Mutational analysis of a minibinder against a bacterial nucleotidyl transferase domain protein

The target is a bacterial polymerase nucleotidyl transferase domain-containing protein, or possibly one domain of it.

Target sequence: MLSLNIDRKSLEKICKDNQVEFLGVFGSVARGEDKPESDVDLLVRFAPDSRGGLFQLVIMESDLELLLGRKVDLLTEGFLSKYFRDEVVAEAKPIYVKTE

Starting sequence of the 93-residue minibinder: QEPPPPPEEEEEHPPPPPPPEEVEAIIEEELKEAVEAFIKLLKKTYYPGYLANKQQMAMIIRLFQRKYRRQRRRLIRYLRRKRRRARRRRRRQ

Computed backbone of the complex, before any changes:
């Protein structure tokens, strides 16, 4: 059960502006094991044709921290360890999925 | 009769972690892959004149270090859990 309070309009704007296809919560928050001060672990997948640079990740992480009022650890699939990447992808709870 | 190791009740130690050499080799491989992923992201960011700001580079380096440190902790936890499950499966419970 997610304990996050999310402004959906702001979340959609951040994701659309960054060409996000998927944003999901994983880690302690996704498992319901988080403390109020726990970082929020987020998995992001950008559109294939997105610019997707490192500054985009840094800025989006900061925007999400402001939105959620909590520290955020924003990761792409490529940064995840191959040893637990599939586990993270499977446990991630979507909070944004691109619609068309 | 061999006495058990000194009791660790004051600390309550869980079972010992995986052998250091095995864990270290996995961590070294993971570090190499993390650096490659970081370089790939940096190449998407970099263009002439982009790295003029030393403060931005310091911020990027700290970001990488923070994410790598957290990923290393996740990896160690995952390896411990995988070893427990493998032992349980072979004993049938």
């Amino acid at each position: 059960m997610l304990s996050l309070n999310i402004d959906r309009k702001s979340l959609e704007k951040i994701c659309k502006d960054n060409q996000v296809e998927f944003l999901g919560v994983f880690g302690s928050v996704a498992r319901g094991e988080d403390k109020p001060e726990s970082d929020v672990d987020l998995l992001v997948r950008f559109a294939p044709d997105s610019r997707g640079g490192l500054f985009q990740l840094v800025i989006m992480e900061s925007d999400l921290e402001l939105l959620l009022g909590r520290k955020v650890d924003l990761l792409t699939e490529g940064f995840l360890s191959k040893y637990f990447r599939d586990e993270v992808v499977a446990e991630a709870k979507p909070i944004y999925v691109k619609t068309e | 009769q061999e006495p058990p190791p000194p009791p660790e009740e004051e600390e309550e130690h869980p079972p010992p972690p995986p052998p250091p050499e095995e864990v270290e080799a996995i961590i070294e491989e993971e570090l190499k892959e993390a650096v490659e992923a970081f370089i790939k992201l940096l190449k998407k960011t970099y263009y002439p004149g982009y790295l003029a700001n030393k403060q931005q580079m310091a911020m990027i380096i700290r970001l990488f270090q923070r994410k790598y440190r957290r990923q290393r902790r996740r990896l160690i936890r995952y390896l411990r859990r995988k070893r427990r499950r493998a032992r349980r499966r072979r004993r049938r419970q």

All structures and changes in binding described here are computed predictions, not measurements.

The first design applies K67R to the starting binder, which serves as the initial baseline, and predicted binding is weaker. Binder Lys67, on the second helix, forms salt bridges with target Glu61 and Asp73, hydrogen bonds to the backbone of Leu74 and rests against Leu75 and Phe79. The arginine variant cannot be placed reliably on the target, so its contacts are unknown. Since the charge is conserved, the site may suit lysine's compact amino group better than a broad guanidinium. Lys67 stays.

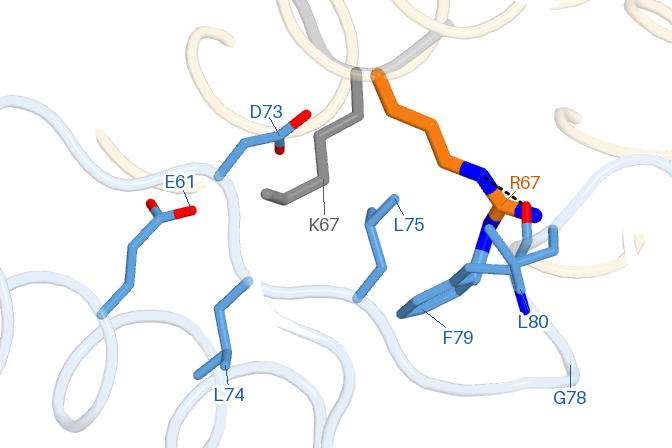
K67R near target Glu61, Asp73, Leu74, Leu75 and Phe79, with the old side chain in gray, the new one in orange and target residues in blue. These views use one predicted model apiece and draw its polar contacts as dashes; the text counts only contacts that most of the models share.

With A37F/L63M/R70K, predicted binding is stronger. On the binder's first helix, Phe37 covers target Gly78 as well as the Phe79 that alanine reached. On the second, Met63 extends from target Leu54 to Leu57 and Val58, while Lys70 keeps arginine's salt bridges to target Asp39, Asp41 and Asp73 without its packing. Binder Leu42 also meets target Leu54. Fuller coverage of nonpolar surface is a plausible cause, although no mutation is tested alone. This design becomes the baseline.

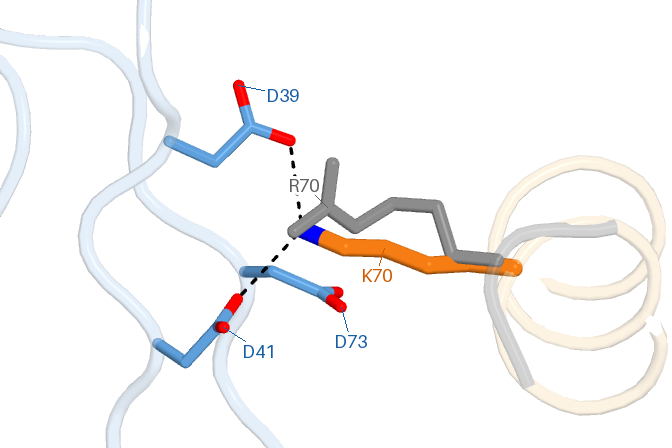
R70K beside target Asp39, Asp41 and Asp73.

Q1S/M59F/R74K weakens predicted binding. Binder Met59, on the second helix, lies against target Phe55 and Val58, whereas Phe59 finds no stable partner. Binder Tyr50 and Gln56 also leave target Phe55, and binder Leu42 leaves target Leu54, though binder Tyr78 gains target Glu87. The new Lys74 preserves arginine's contacts with target Phe26, Phe84, Asp41 and Asp73, and binder residue 1 remains unengaged. The lost hydrophobic packing may explain the decline, but the mutations cannot be separated, and none is kept.

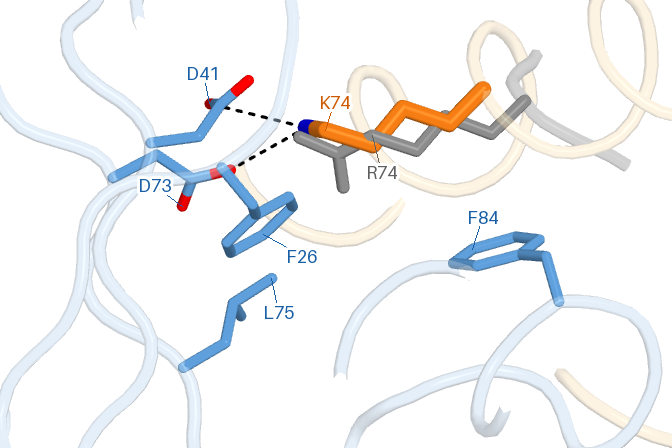
R74K among target Phe26, Asp41, Asp73, Leu75 and Phe84.

P15G, in the binder's N-terminal loop, leaves predicted binding about the same. Pro15 touches target Tyr83 in the baseline, and glycine has no lasting contact. This loop interaction therefore appears to contribute little, and the baseline stands.

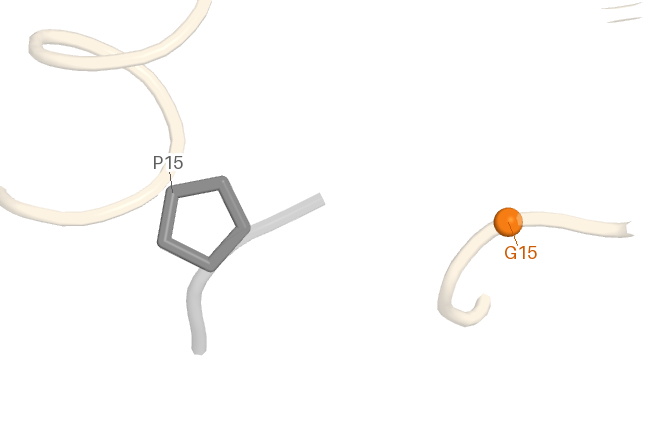
P15G, with the old binder superimposed on the new pose and no target residue near enough to draw.

The pair F64Y/K67Y, on the second helix, gives weaker predicted binding. Binder Tyr67 still lies against target Leu75 and Phe79 and hydrogen bonds to the latter's backbone, but the salt bridges to target Glu61 and Asp73 and the bond to Leu74 disappear. Binder Tyr64 loses phenylalanine's glancing contact with target Phe79. Removing a positive charge from between acidic groups is a likely cost, although position 64 may contribute. Both mutations are dropped.

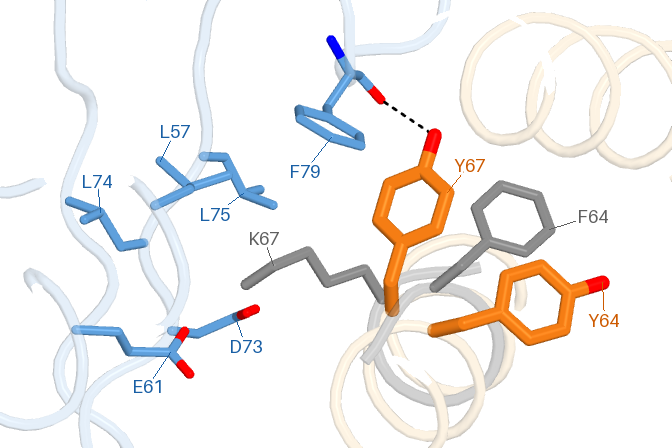
K67Y and F64Y with target Leu57, Glu61, Asp73, Leu74, Leu75 and Phe79.

A34F on its own strengthens predicted binding. Binder Ala34, on the first helix, has no consistent contact, whereas the phenyl ring reaches target Phe79. Elsewhere, binder Glu30 gains a salt bridge to target Lys82, and binder Pro15 parts from target Tyr83. The larger side chain probably fills space that alanine left open beside the target's aromatic ring. Phe34 joins the baseline.

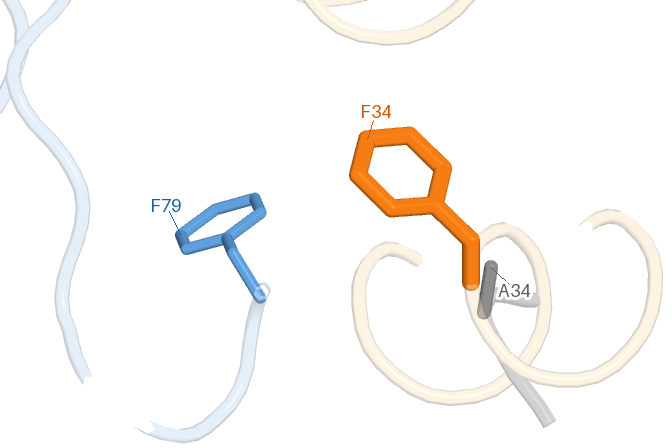
A34F next to target Phe79.

When L41R/L79F is added, predicted binding is stronger. Binder Arg41, on the first helix, stays against target Leu54, presumably through its aliphatic stem, but gives up leucine's contact with target Phe79. On the second helix, the binder's own Phe79 reaches target Tyr83, where leucine had no steady partner. Binder Glu30 adds packing on target Ser81 and a bond to the Lys82 backbone, while target Phe55 exchanges binder Thr45, Tyr46 and Tyr50 for Met59. Either mutation could account for the gain, and both are carried forward.

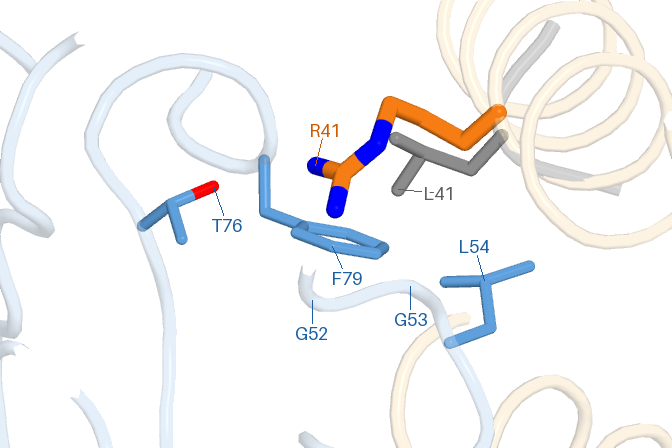
L41R near target Gly52, Gly53, Leu54, Thr76 and Phe79.

F34Y/Q56H makes no appreciable difference to predicted binding. Binder Tyr34 keeps its ring against target Phe79 and adds a hydrogen bond to that residue's backbone, while binder His56 sits on target Phe55 as glutamine did. The new bond may only repay the cost of taking a hydroxyl out of water. Neither mutation is adopted.

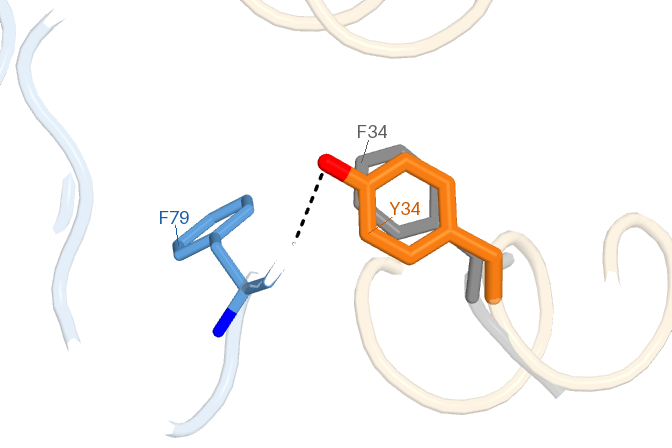
F34Y alongside target Phe79.

For R62A/Y78F, both on the second helix, predicted binding is essentially unchanged. Binder position 62 has no regular partner as either arginine or alanine. Binder Phe78 loses tyrosine's hydrogen bond to the backbone of target Tyr83 but still packs against Tyr83 and Phe84, suggesting that the hydroxyl is dispensable. The baseline is retained.

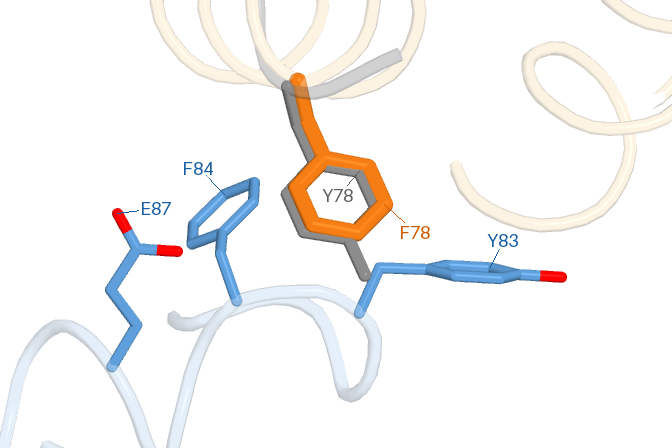
Y78F with target Tyr83, Phe84 and Glu87.

The loop mutation E12L has no clear effect on predicted binding. Neither glutamate nor leucine engages the target from this binder position, so the added hydrophobic surface apparently has nothing to cover. Glu12 remains.

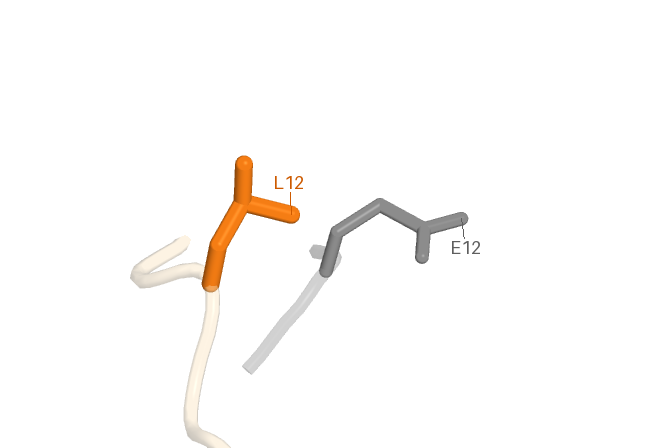
E12L, with no target residue close enough to be shown.

I26L/E30Q/T45D, all on the first helix, leaves predicted binding level with the baseline. Binder Leu26 only grazes target Tyr83, which isoleucine packed against. Binder Gln30 keeps the hydrogen bond to target Ser81 and lies against Lys82 and Tyr83, but the salt bridges from binder positions 30 and 33 to target Lys82 are lost. Binder Asp45 engages target Gly53 and the Leu54 backbone, where threonine made little contact, and binder Gln71 gains target Phe84. These changes may offset one another or may each be minor, and the mutations are set aside.

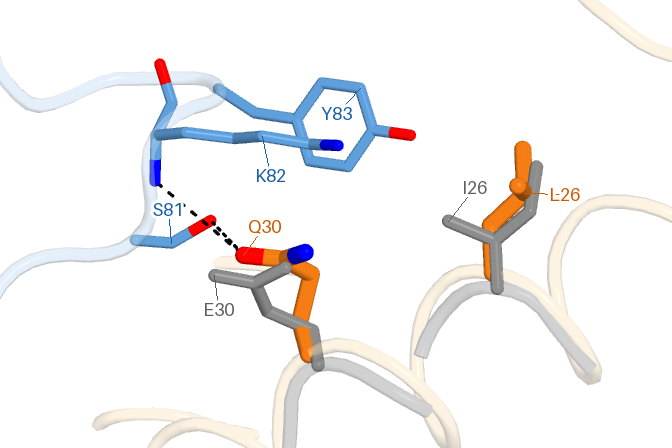
E30Q and I26L beside target Ser81, Lys82 and Tyr83.

With Q1G/I26L/K32E, predicted binding holds steady. Binder positions 1 and 32 make no sustained contact before or after, which may be why the charge reversal is tolerated. Binder Leu26 again only brushes target Tyr83, so close packing there seems unnecessary. The baseline does not change.

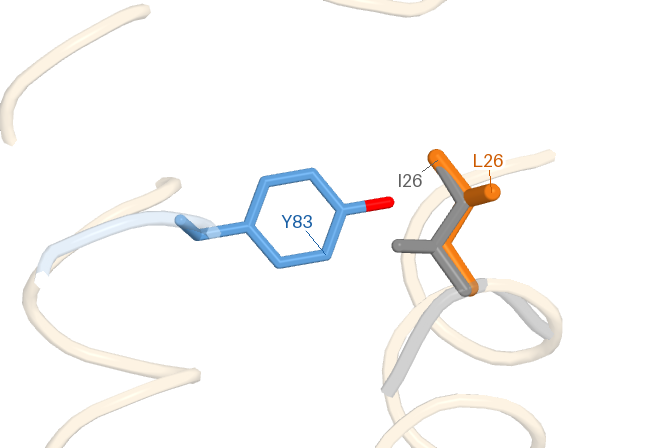
I26L near target Tyr83.

Q71H/Y78F yields predicted binding similar to the baseline's. Binder His71, on the second helix, preserves glutamine's hydrogen bond to the backbone of target Phe79 and adds contact with Leu80 and Ser81. Binder Phe78 keeps its ring contacts without the hydroxyl's bond, and binder Glu30 loses its packing on target Ser81 and its bond to the Lys82 backbone. Contacts along this target loop seem to be redistributed without net benefit, and the pair is not kept.

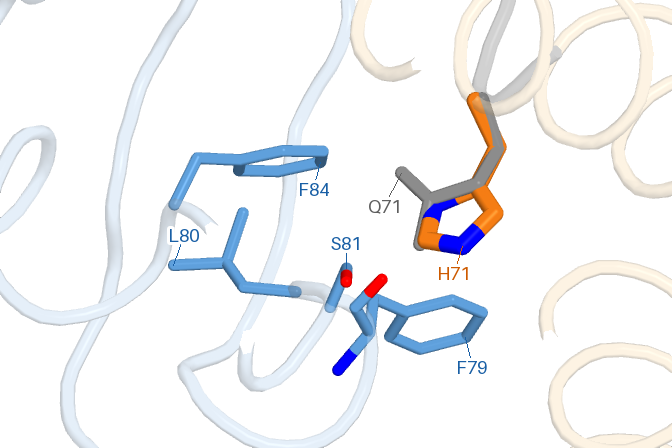
Q71H among target Phe79, Leu80, Ser81 and Phe84.

Combining F37Y/Y68R/Q71H leaves predicted binding much as it was. Binder Tyr37 stays on target Gly78 and Phe79 and adds a hydrogen bond to Thr76, while binder position 68 remains out of contact. His71 again reaches target Leu80 and Ser81, with the same losses at binder Glu30. Binder Met63 gains target Leu54, and binder Lys67 loses target Phe79. Once more an extra hydrogen bond comes with no overall advantage, and the baseline stands.

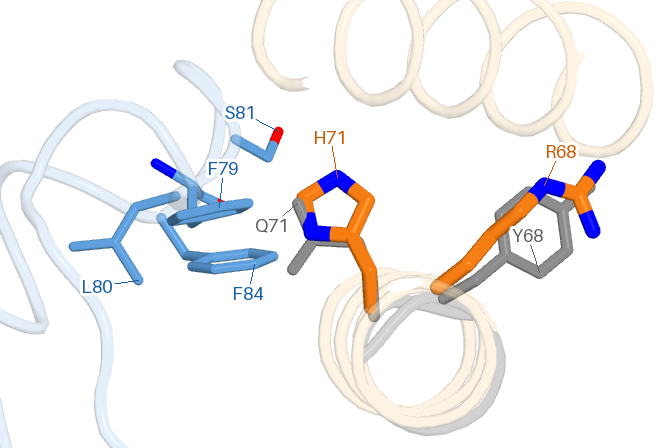
Q71H and Y68R with target Phe79, Leu80, Ser81 and Phe84.

F34L/Q56M/L75A makes predicted binding far weaker. Binder Leu34 still contacts target Phe79, and binder Met56 still contacts target Phe55, but Ala75 on the binder's second helix scarcely reaches target Phe84, against which leucine packed. The salt bridge from binder Glu30 to target Lys82 breaks, and target Phe55 trades binder Met59 for Thr45. Smaller side chains at 34 and 75 may leave the target's aromatic rings poorly covered, though the contacts alone do not explain so large a loss. The design is discarded.

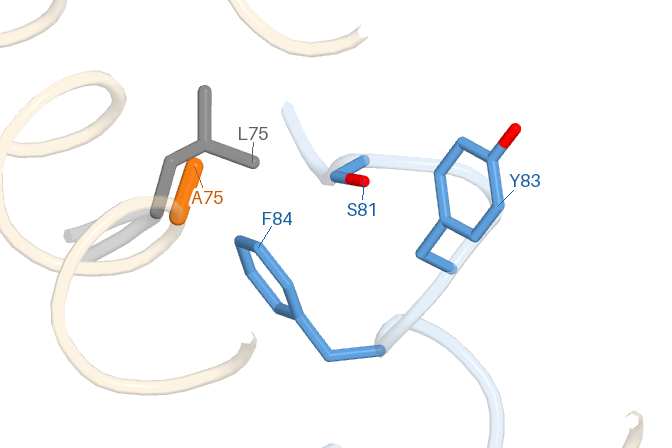
L75A near target Ser81, Tyr83 and Phe84.

After E30W/F79S, predicted binding is much weaker. Binder Glu30 bonds to target Ser81 and Lys82 and lies against Tyr83, whereas Trp30 merely skims target Phe79, Leu80 and Ser81. Binder Ser79 loses the ring contact with target Tyr83. Binder Glu33, Phe37 and Leu42 also part from target Lys82, Gly78 and Leu54, respectively. Since a design with Gln30 was tolerated, tryptophan's bulk, the missing Ser81 bond or the lost phenyl ring seems a likelier cause than charge alone. Neither mutation is retained.

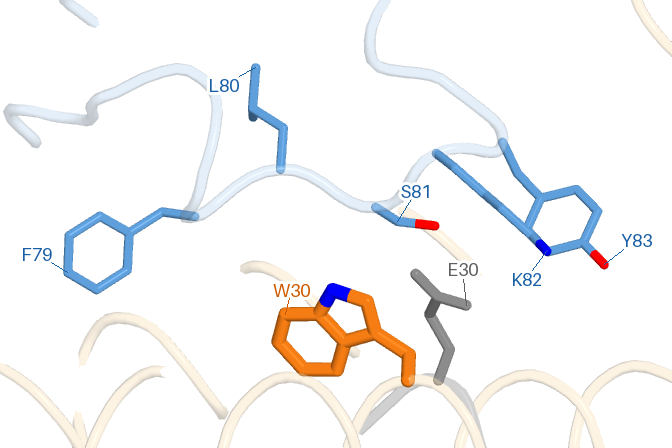
E30W beside target Phe79, Leu80, Ser81, Lys82 and Tyr83.

Y78F alone leaves predicted binding about the same. The binder's ring remains against target Tyr83 and Phe84, and only the hydrogen bond to the Tyr83 backbone goes. This supports in isolation what the paired designs suggested, that the hydroxyl adds little. The baseline keeps Tyr78.

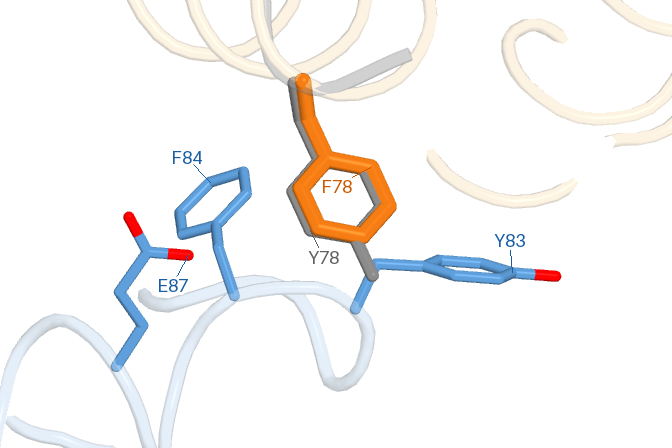
Y78F next to target Tyr83, Phe84 and Glu87.

The best design overall carries A34F/A37F/L41R/L63M/R70K/L79F. Its predicted binding is far stronger than that of the starting binder, and its interface is modelled with confidence.

Final sequence: QEPPPPPEEEEEHPPPPPPPEEVEAIIEEELKEFVEFFIKRLKKTYYPGYLANKQQMAMIIRMFQRKYRKQRRRLIRYFRRKRRRARRRRRRQ

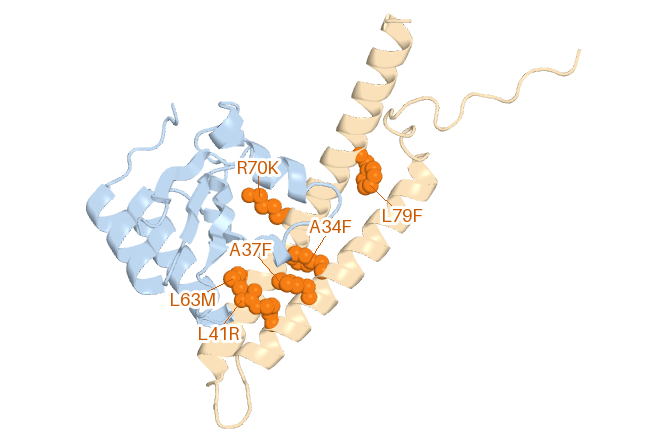
The final complex, with the target in pale blue, the binder in pale orange and side chains that differ from the start as orange spheres.

Taken together, the predictions favor large nonpolar side chains around the target's Phe79, Tyr83 and Phe84. The clearest case is an aromatic ring at binder position 34, the only gain traced to a single mutation. Phenylalanines at binder positions 37 and 79 belong to improved combinations, and binder Leu75 and a ring at 78 complete the cover. Tyrosine offers no evident advantage over phenylalanine at 34, 37 or 78. A second hydrophobic patch, target Leu54, Phe55, Leu57 and Val58, is met by binder Phe38, Arg41, Leu42, Gln56 and Ile60 and by flexible methionines at 59 and 63.

The predictions also favor positive charge opposite target Asp39, Asp41, Glu61 and Asp73, supplied by binder Arg66, Lys67, Lys70 and Arg74, with lysine preferred specifically at 67. Binder position 30 suits glutamate or glutamine, either of which can hydrogen bond to target Ser81. The changes to avoid are arginine at binder position 67 and, on the evidence of combined mutations, tyrosine at 67, bulky rings at 30 or 59, and smaller side chains at 34, 75 or 79. Mutations at positions that remain out of contact offer little predicted benefit.